# Fitting a minibinder to a CHC2 zinc finger

The target is a CHC2-type zinc finger domain-containing protein from Mucilaginibacter, possibly just one domain of it. Its site spans several strands and loops, where a methionine and a phenylalanine lie among hydroxyl-bearing and positively charged side chains.

Target sequence: MNFDENDVAKYAQLDLVNIISRYVLLQPSRKALKGKCPFHKDDTTSLMVSPEKNTFKCFGCGAEGGAVEFLMGIDGKSRNEVISQLAQQTFGVTKKVVA

The starting binder has 84 residues and meets this site mainly through its first helix.

Starting sequence: NNPFLSKKELELFEDFVLDQAEQIIKRRIKEAKKMSDKDFLKLQFMEIRKKNPKTKDVLEDYLKNPDSPLVKRVLRLIKKYKNQ

The predicted pose of the binder on its target:
């Protein structure tokens, strides 16, 4: 099943901090949040999350993206599989709120 | 400008480096007080590179440009903790 541009835009707005917090203990770090990366053995806090830009990047292993990319990595699933799961769970996922 | 990171990535990278540098100064404050701030900054960057090998080229670029805002912020951080 292929997704159109409206589906991509819809899920790109999901609140990344809310999603990542379900898997990683996030702590404040200046304008960003930090935590241990779940995608590699992280002896430090290499995972950085920007609430403003709604993106993440691990400077240890290079993993990066938004909510869909994070869920692909955590669940080991394709982009289409993640979007299909999100479509079934829209009540359980909050969008990024504009301040 | 940095040739290895987009503008969006640069803000996040700078926060990462400042966080790592702050953790290092807290842990190694006695060493920091025994050397110049510039030497300690090099030590911080070496440790960050060792633990995060993909940051090597970006960090080396910053060391070649000591007037960069990131380097200045790290130096101010070192001074802050040395004066506590």
């Amino acid at each position: 099943m292929n997704f159109d541009e409206n589906d991509v835009a819809k899920y790109a707005q999901l609140d990344l901090v809310n999603i990542i917090s379900r898997y990683v203990l996030l702590q404040p770090s200046r304008k960003a949040l930090k935590g241990k990366c779940p995608f590699h053995k992280d002896d430090t806090t290499s995972l950085m999350v920007s609430p403003e830009k709604n993106t993440f990047k691990c400077f240890g292993c290079g993993a990066e993206g938004g909510a869909v990319e994070f869920l692909m990595g955590i669940d080991g699933k394709s982009r289409n599989e993640v979007i299909s799961q999100l479509a079934q769970q829209t009540f359980g996922v909050t969008k990024k709120v504009v301040a | 400008n940095n040739p290895f990171l987009s503008k969006k990535e640069l803000e996040l990278f700078e926060d990462f480096v400042l966080d790592q540098a702050e953790q290092i100064i807290k842990r190694r404050i006695k060493e920091a007080k025994k050397m110049s701030d510039k030497d300690f900054l090099k030590l911080q960057f070496m440790e960050i590179r060792k633990k995060n090998p993909k940051t090597k080229d970006v960090l080396e670029d910053y060391l070649k440009n000591p007037d960069s805002p990131l380097v200045k912020r790290v130096l101010r951080l070192i001074k802050k903790y040395k004066n506590q």

All structures and binding effects described here are computed predictions, not measurements. Each trial mutates the best design so far.

## The first helix and the target's strands

Trial 1 changes binder glutamate 9 to arginine and phenylalanine 16 to serine. Glu9 forms a salt bridge with the target's Lys57 and lies near its Glu64, while Phe16 rests against its Ser46, Met48 and Phe59. The pair is strongly disfavored by the calculation, which finds no reliable placement for the binder. Losing a large hydrophobic ring or putting a positive charge beside Lys57 could each be responsible.

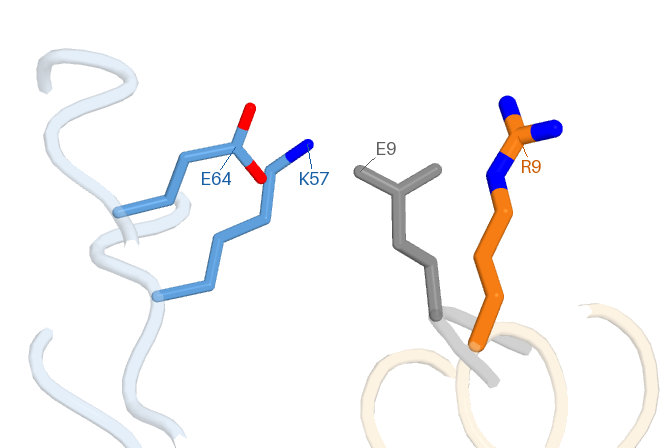
Glutamate 9 to arginine, laid onto the earlier design's pose, with the old side chain gray, the new one orange, and target Lys57 and Glu64 blue. Here and below, any dashes link polar atoms that lie close in one sampled model; the discussion ignores those that don't recur across predictions.

In trial 2, the mutation is lysine 8 to valine, at a position touching target Lys53. The calculation favors it, and Val8 is carried forward. Valine keeps that contact, while binder Asp15 gains a hydrogen bond to target Ser29 and contact with target Arg30. Removing a positive charge next to another lysine plausibly helps.

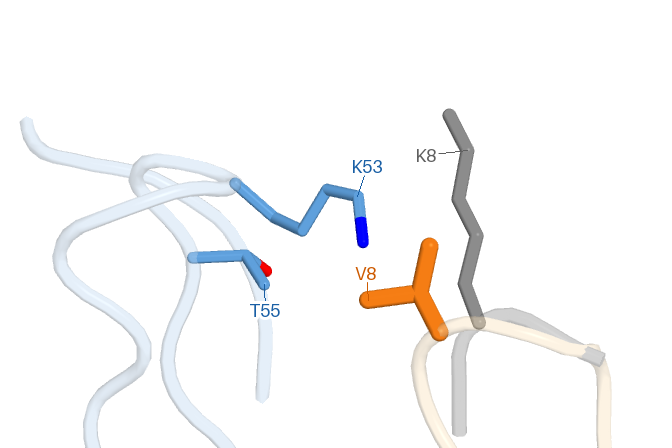
Lysine 8 to valine, with target Lys53 and Thr55.

Trial 3 turns leucine 12 to isoleucine where the binder nestles against target Met48, Ser50 and Phe59. This is disfavored. Isoleucine reaches the same residues, though binder Asp15 fits less closely against target Ser29. Branching nearer the backbone may suit this spot, or the helix itself, less well.

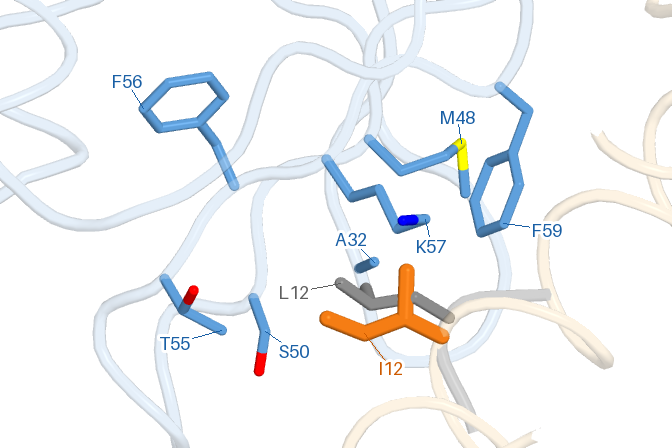
Leucine 12 to isoleucine, among target residues including Met48, Ser50 and Phe59.

## Around the target's Lys34, Thr44 and Thr45

Binder Gln20 only grazes target Thr44 and Thr45, and trial 4 changes this glutamine to alanine. The calculation disfavors the mutation. Alanine has no lasting contact with the target, and binder Asn52 loses touch with target Gly60. A long polar side chain may be useful within reach of these threonines.

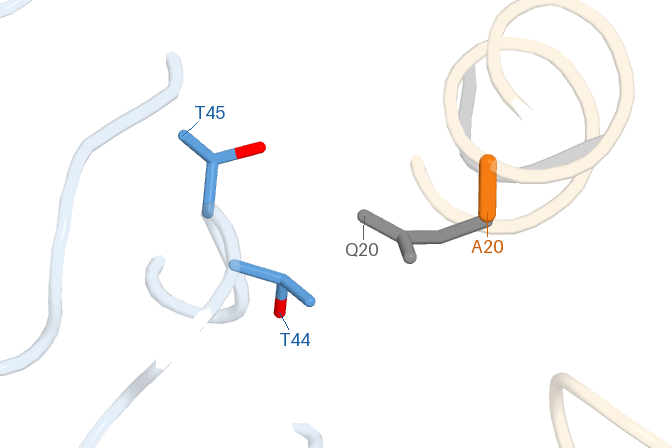
Glutamine 20 to alanine, with target Thr44 and Thr45.

Trial 5 takes aspartate 19 to tryptophan, replacing the salt-bridge partner of target Lys34. The result is strongly disfavored. Tryptophan still lies against Lys34 but cannot pair with its charge. Binder Glu22 also loses its salt bridge to target Arg30, and binder Asp15 its hydrogen bonds to the target backbone. New contacts with target Thr44 apparently cannot make up for these losses.

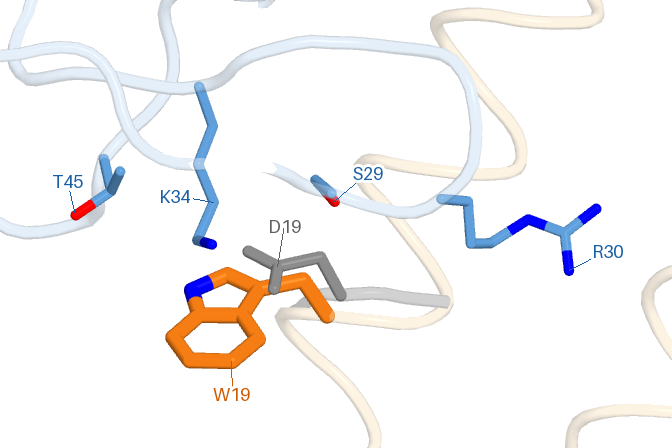
Aspartate 19 to tryptophan, with target Ser29, Arg30, Lys34 and Thr45.

Trial 6 combines asparagine 52 to histidine with valine 58 to methionine. Asn52, in a binder loop, hydrogen-bonds to target Ser46 and touches Phe59 and Gly60; Val58, in the third helix, has no regular target partner. The combination is favored by the calculation, and both mutations join Val8 in the best design so far.

His52 keeps the Ser46 bond and the Phe59 contact, leaves Gly60, and now touches and hydrogen-bonds to target Thr44. Its ring may be well suited to bridging two hydroxyl groups. Met58 makes no persistent target contact, but the effects of the two mutations cannot be separated.

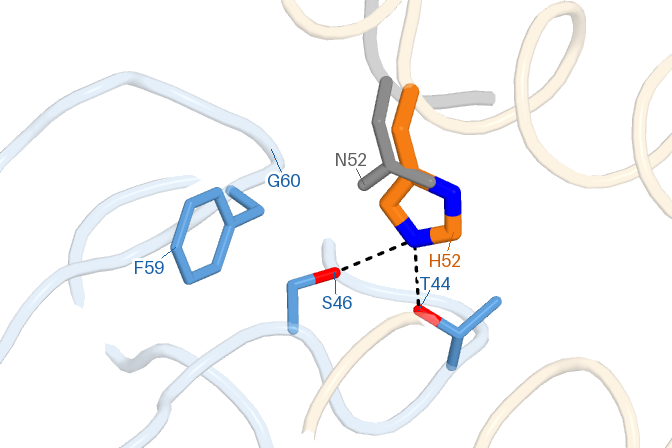
Asparagine 52 to histidine, with target Thr44, Ser46, Phe59 and Gly60.

Next door in the second helix, trial 7 switches lysine 51 to glutamate, at a position leaning on target Thr44. The calculation disfavors the reversal of charge. Glutamate only brushes Thr44, and binder Asp15 loses its bond to target Ser29 and contact with target Met48. Shorter reach might contribute, although the contacts give no firm explanation.

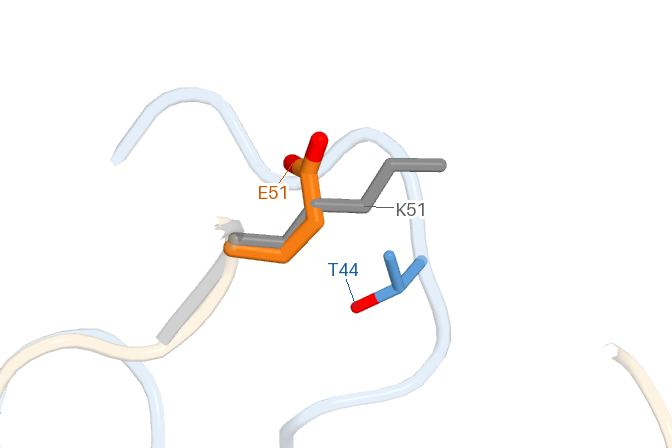
Lysine 51 to glutamate, beside target Thr44.

## The first helix away from the target

Trial 8 changes lysine 7 to glutamate, at a position with no consistent target contact. The calculation is essentially indifferent, so Lys7 stays. Glutamate finds no partner either, which probably explains why the charge matters little.

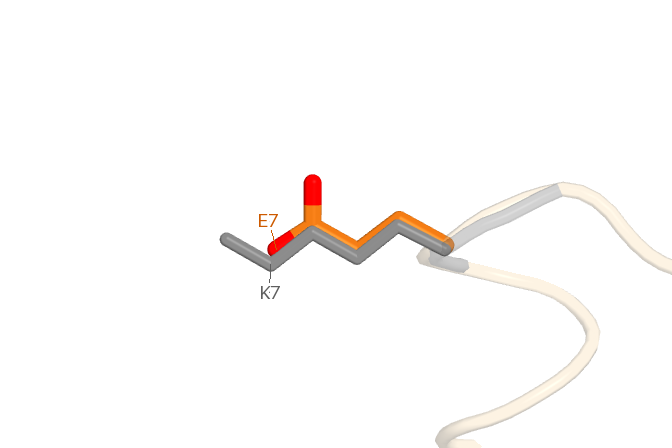
Lysine 7 to glutamate, with no target residue close enough to draw.

Trial 9 pairs glutamate 14 to aspartate with isoleucine 29 to lysine. Neither original binder residue steadily touches the target. The pair is disfavored. The replacements make no steady contacts either, but binder Asp15 loses its hold on target Ser29 and Met48. The cost may lie within the binder, since aspartate is a poorer helix former and lysine could disturb hydrophobic packing.

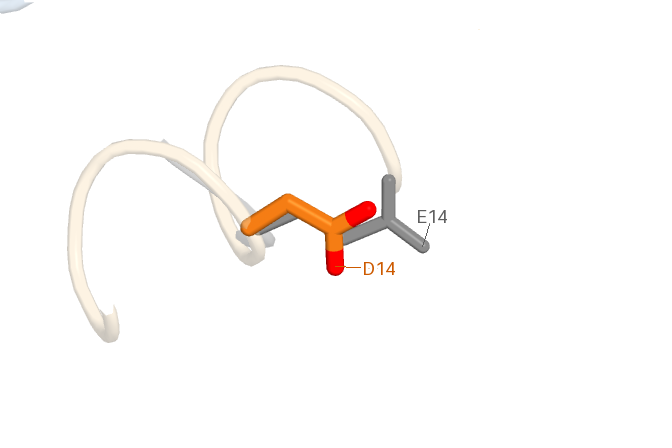
Glutamate 14 to aspartate, with no target residue near enough to show.

## The target's Ser29 to Ala32 segment

Trial 10 changes aspartate 15 to phenylalanine and glutamine 20 to asparagine. Asp15 hydrogen-bonds to the target's Ser29 and to its backbone at Lys31 and Ala32, and touches its Arg30 and Met48. Gln20 by now hydrogen-bonds to target Thr45. The calculation strongly disfavors this variant.

Phe15 lies against target Arg30, Lys31 and Ala32 without those hydrogen bonds, and Asn20 loses Thr45. Binder Glu9, Phe16 and Gln23 also lose interactions. The bulky ring may displace the helix, though the shorter side chain at position 20 could share the blame.

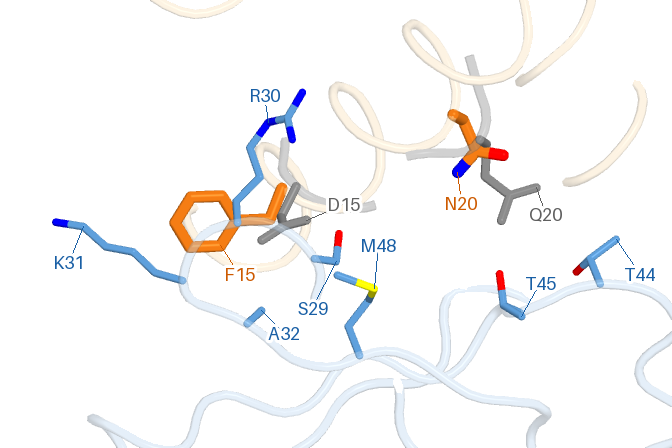
Aspartate 15 to phenylalanine and glutamine 20 to asparagine, with target Ser29 through Ala32, Thr44, Thr45 and Met48.

Trial 11 changes aspartate 15 to isoleucine and glutamate 9 to threonine, altering the same hydrogen-bonding position and the partner of target Lys57. The variant is neither favored nor disfavored, and is not kept. Ile15 fits against target Ser29, Lys31, Ala32 and Met48, Thr9 only skims the target, and binder Val8 gains contact with target Thr55. Nonpolar packing, perhaps with less repulsion from target Glu64, may offset the lost polar bonds.

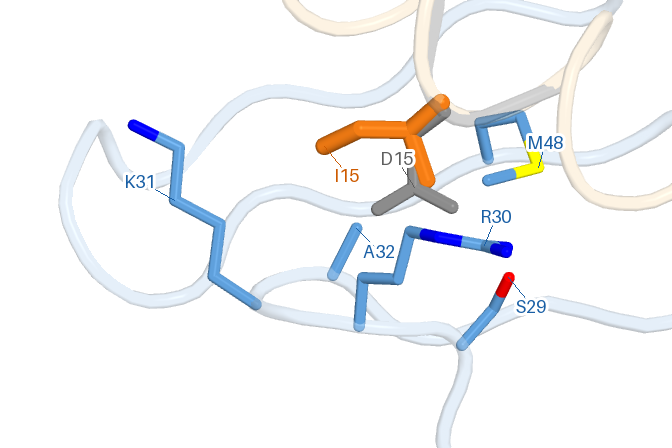
Aspartate 15 to isoleucine, with target Ser29 through Ala32 and Met48.

## The target's Met48, Phe59 and their surroundings

Trial 12 changes leucine 12 to tyrosine, at the position facing target Met48, Ser50 and Phe59. It is strongly disfavored by the calculation, and no dependable bound arrangement emerges. The space that holds leucine probably cannot accommodate a larger ring tipped with a hydroxyl.

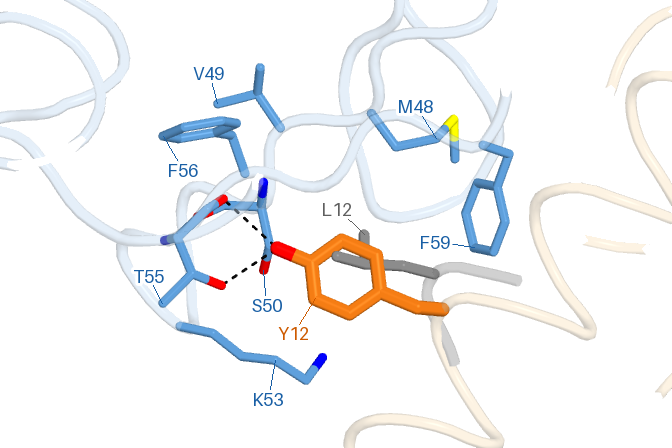
Leucine 12 to tyrosine, with target residues including Met48, Ser50 and Phe59.

Binder Phe13 rests on target Phe59, and trial 13 converts this phenylalanine to methionine. The calculation disfavors the swap. Methionine still meets Phe59, and binder His52 and Lys54 even gain contacts. A rigid aromatic ring may simply be a better partner for Phe59 than a flexible chain.

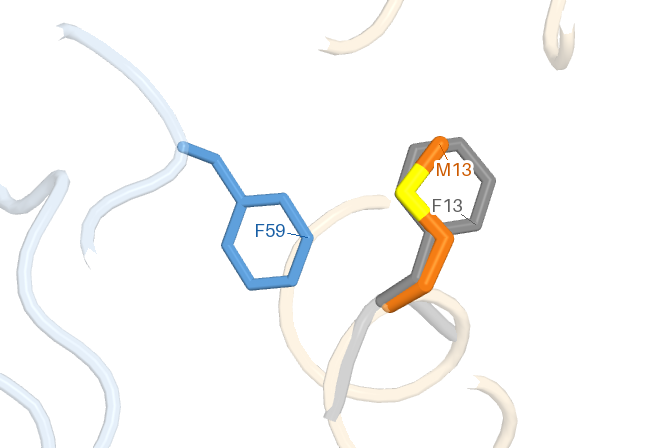
Phenylalanine 13 to methionine, beside target Phe59.

In trial 14, the mutation is glutamate 11 to leucine, where the best design so far has no stable target contact. The outcome is about even, and Glu11 remains. Leucine just reaches target Lys31, probably burying too little surface to matter.

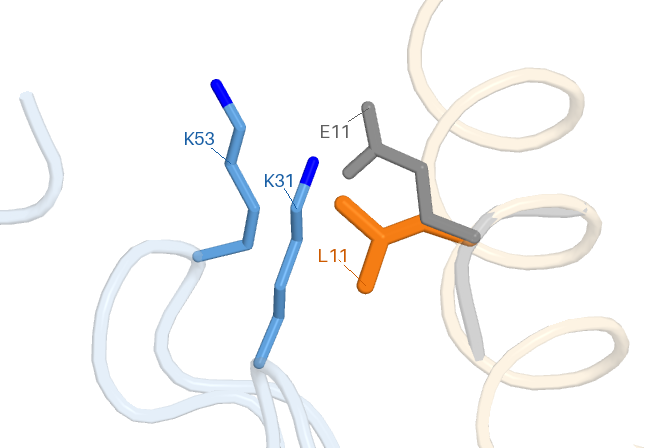
Glutamate 11 to leucine, with target Lys31 and Lys53.

Trial 15 takes leucine 18 to isoleucine, at a position lying against target Arg30. This mutation is disfavored. Isoleucine keeps the contact, but binder Asp15 trades its hydrogen bonds to target Ser29, Lys31 and Ala32 for a salt bridge with Arg30. The altered branching may shift how the helix seats against this loop.

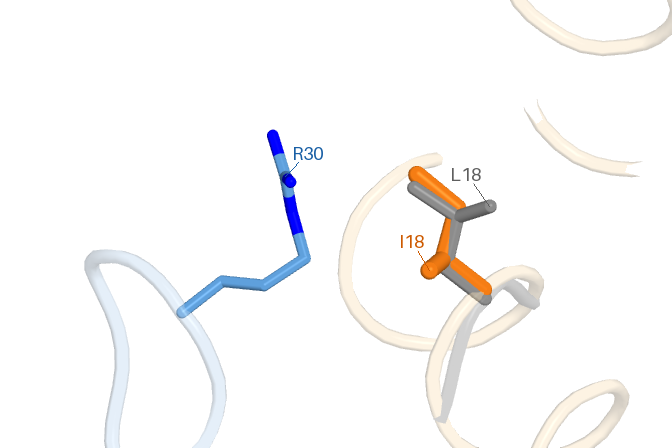
Leucine 18 to isoleucine, beside target Arg30.

Trial 16 combines leucine 10 to glutamine with lysine 51 to glutamate. Leu10 has no regular target partner, while Lys51 touches target Thr44. The calculation shows no clear preference, and neither mutation is retained. Gln10 stays clear of the target, and Glu51 again only brushes Thr44. Unlike in trial 7, binder Asp15 keeps its contacts and adds packing against target Ala32. That may explain the milder outcome, though how Gln10 would contribute is unclear.

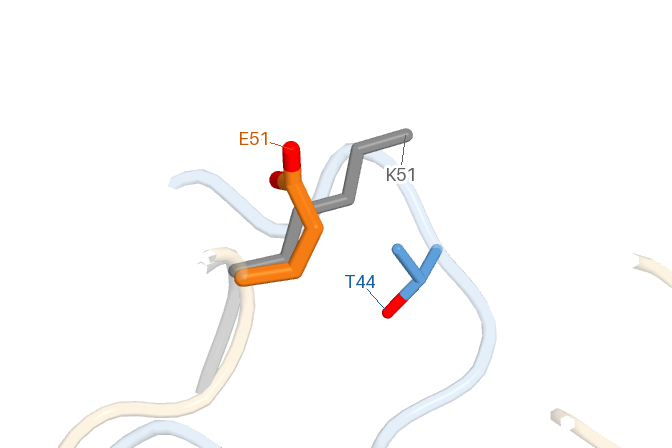
Lysine 51 to glutamate, with target Thr44.

Trial 17 changes phenylalanine 16 to valine, replacing the ring that spans target Ser46, Met48 and Phe59. The calculation disfavors it by a wide margin. Valine reaches Met48 and Phe59 but not Ser46. Binder Gln20 and Gln23 lose their hydrogen bonds to target Thr45, and binder His52 its bond to target Thr44. The ring likely both fills space and positions these polar neighbors.

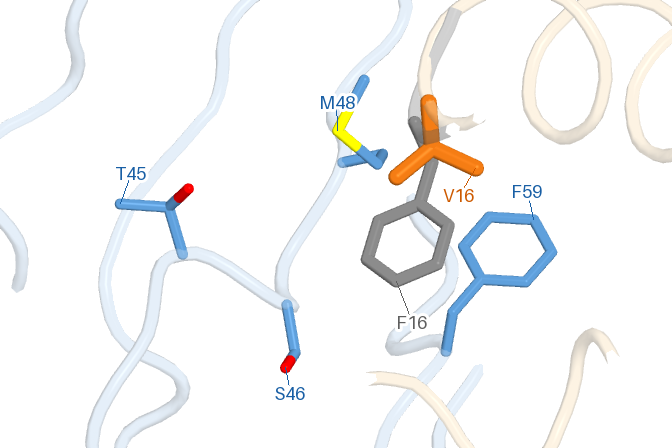
Phenylalanine 16 to valine, with target Thr45, Ser46, Met48 and Phe59.

Trial 18 repeats leucine 12 to isoleucine against target Met48, Ser50 and Phe59, now with His52 and Met58 in the binder. It is again disfavored. Isoleucine keeps those partners and binder residues 52 to 54 gain contacts, but binder Glu9 loses its salt bridge to target Lys57. The same outcome in two backgrounds suggests a preference for leucine's shape.

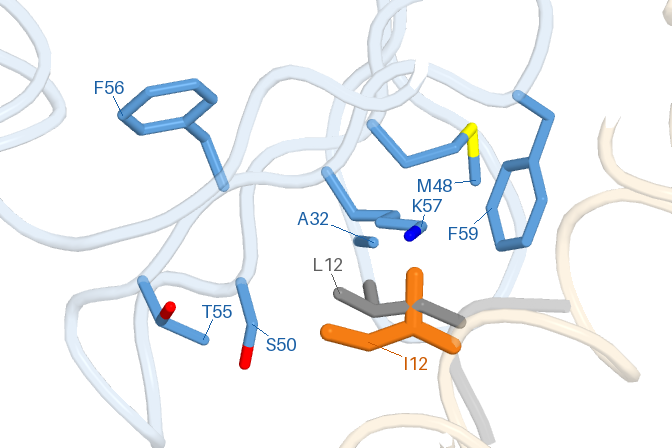
Leucine 12 to isoleucine, with target residues including Met48, Ser50, Lys57 and Phe59.

## The whole interface

The best design overall comes from trial 6 and carries lysine 8 to valine, asparagine 52 to histidine and valine 58 to methionine. The calculation strongly favors it over the start and predicts its interface with confidence.

Final sequence: NNPFLSKVELELFEDFVLDQAEQIIKRRIKEAKKMSDKDFLKLQFMEIRKKHPKTKDMLEDYLKNPDSPLVKRVLRLIKKYKNQ

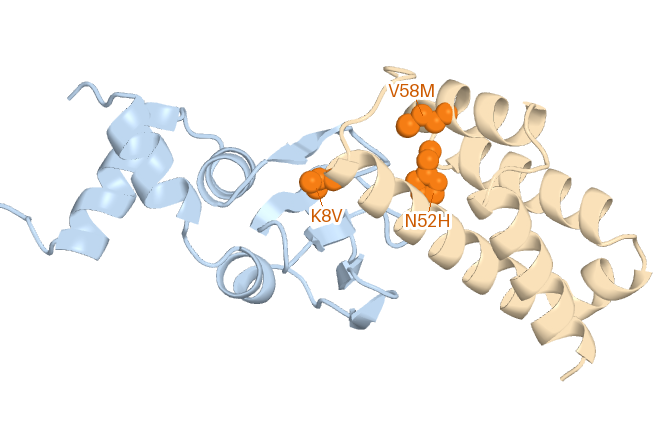
The final complex, with the target pale blue, the binder pale orange, and side chains that differ from the start as orange spheres.

Against this target, the predictions favor a closely fitted hydrophobic center on the target's Met48 and Phe59, with leucine at binder position 12 and phenylalanines at 13 and 16. They prefer valine to lysine at position 8, beside target Lys53, and leucine to isoleucine at 18, against target Arg30.

Around that center, they favor aspartate at binder position 19 for target Lys34 and glutamine at 20 for target Thr45. Histidine at 52, tested only with Met58, links target Thr44 and Ser46. Aspartate at 15 hydrogen-bonds to the target's Ser29 segment, although isoleucine there does about as well when paired with Thr9.

The predictions argue against shrinking binder Phe16, reshaping Leu12, or placing a bulky ring at 19 and possibly at 15. They also caution against judging a mutation by its contacts alone, since a side chain can touch all the same target residues and still be disfavored.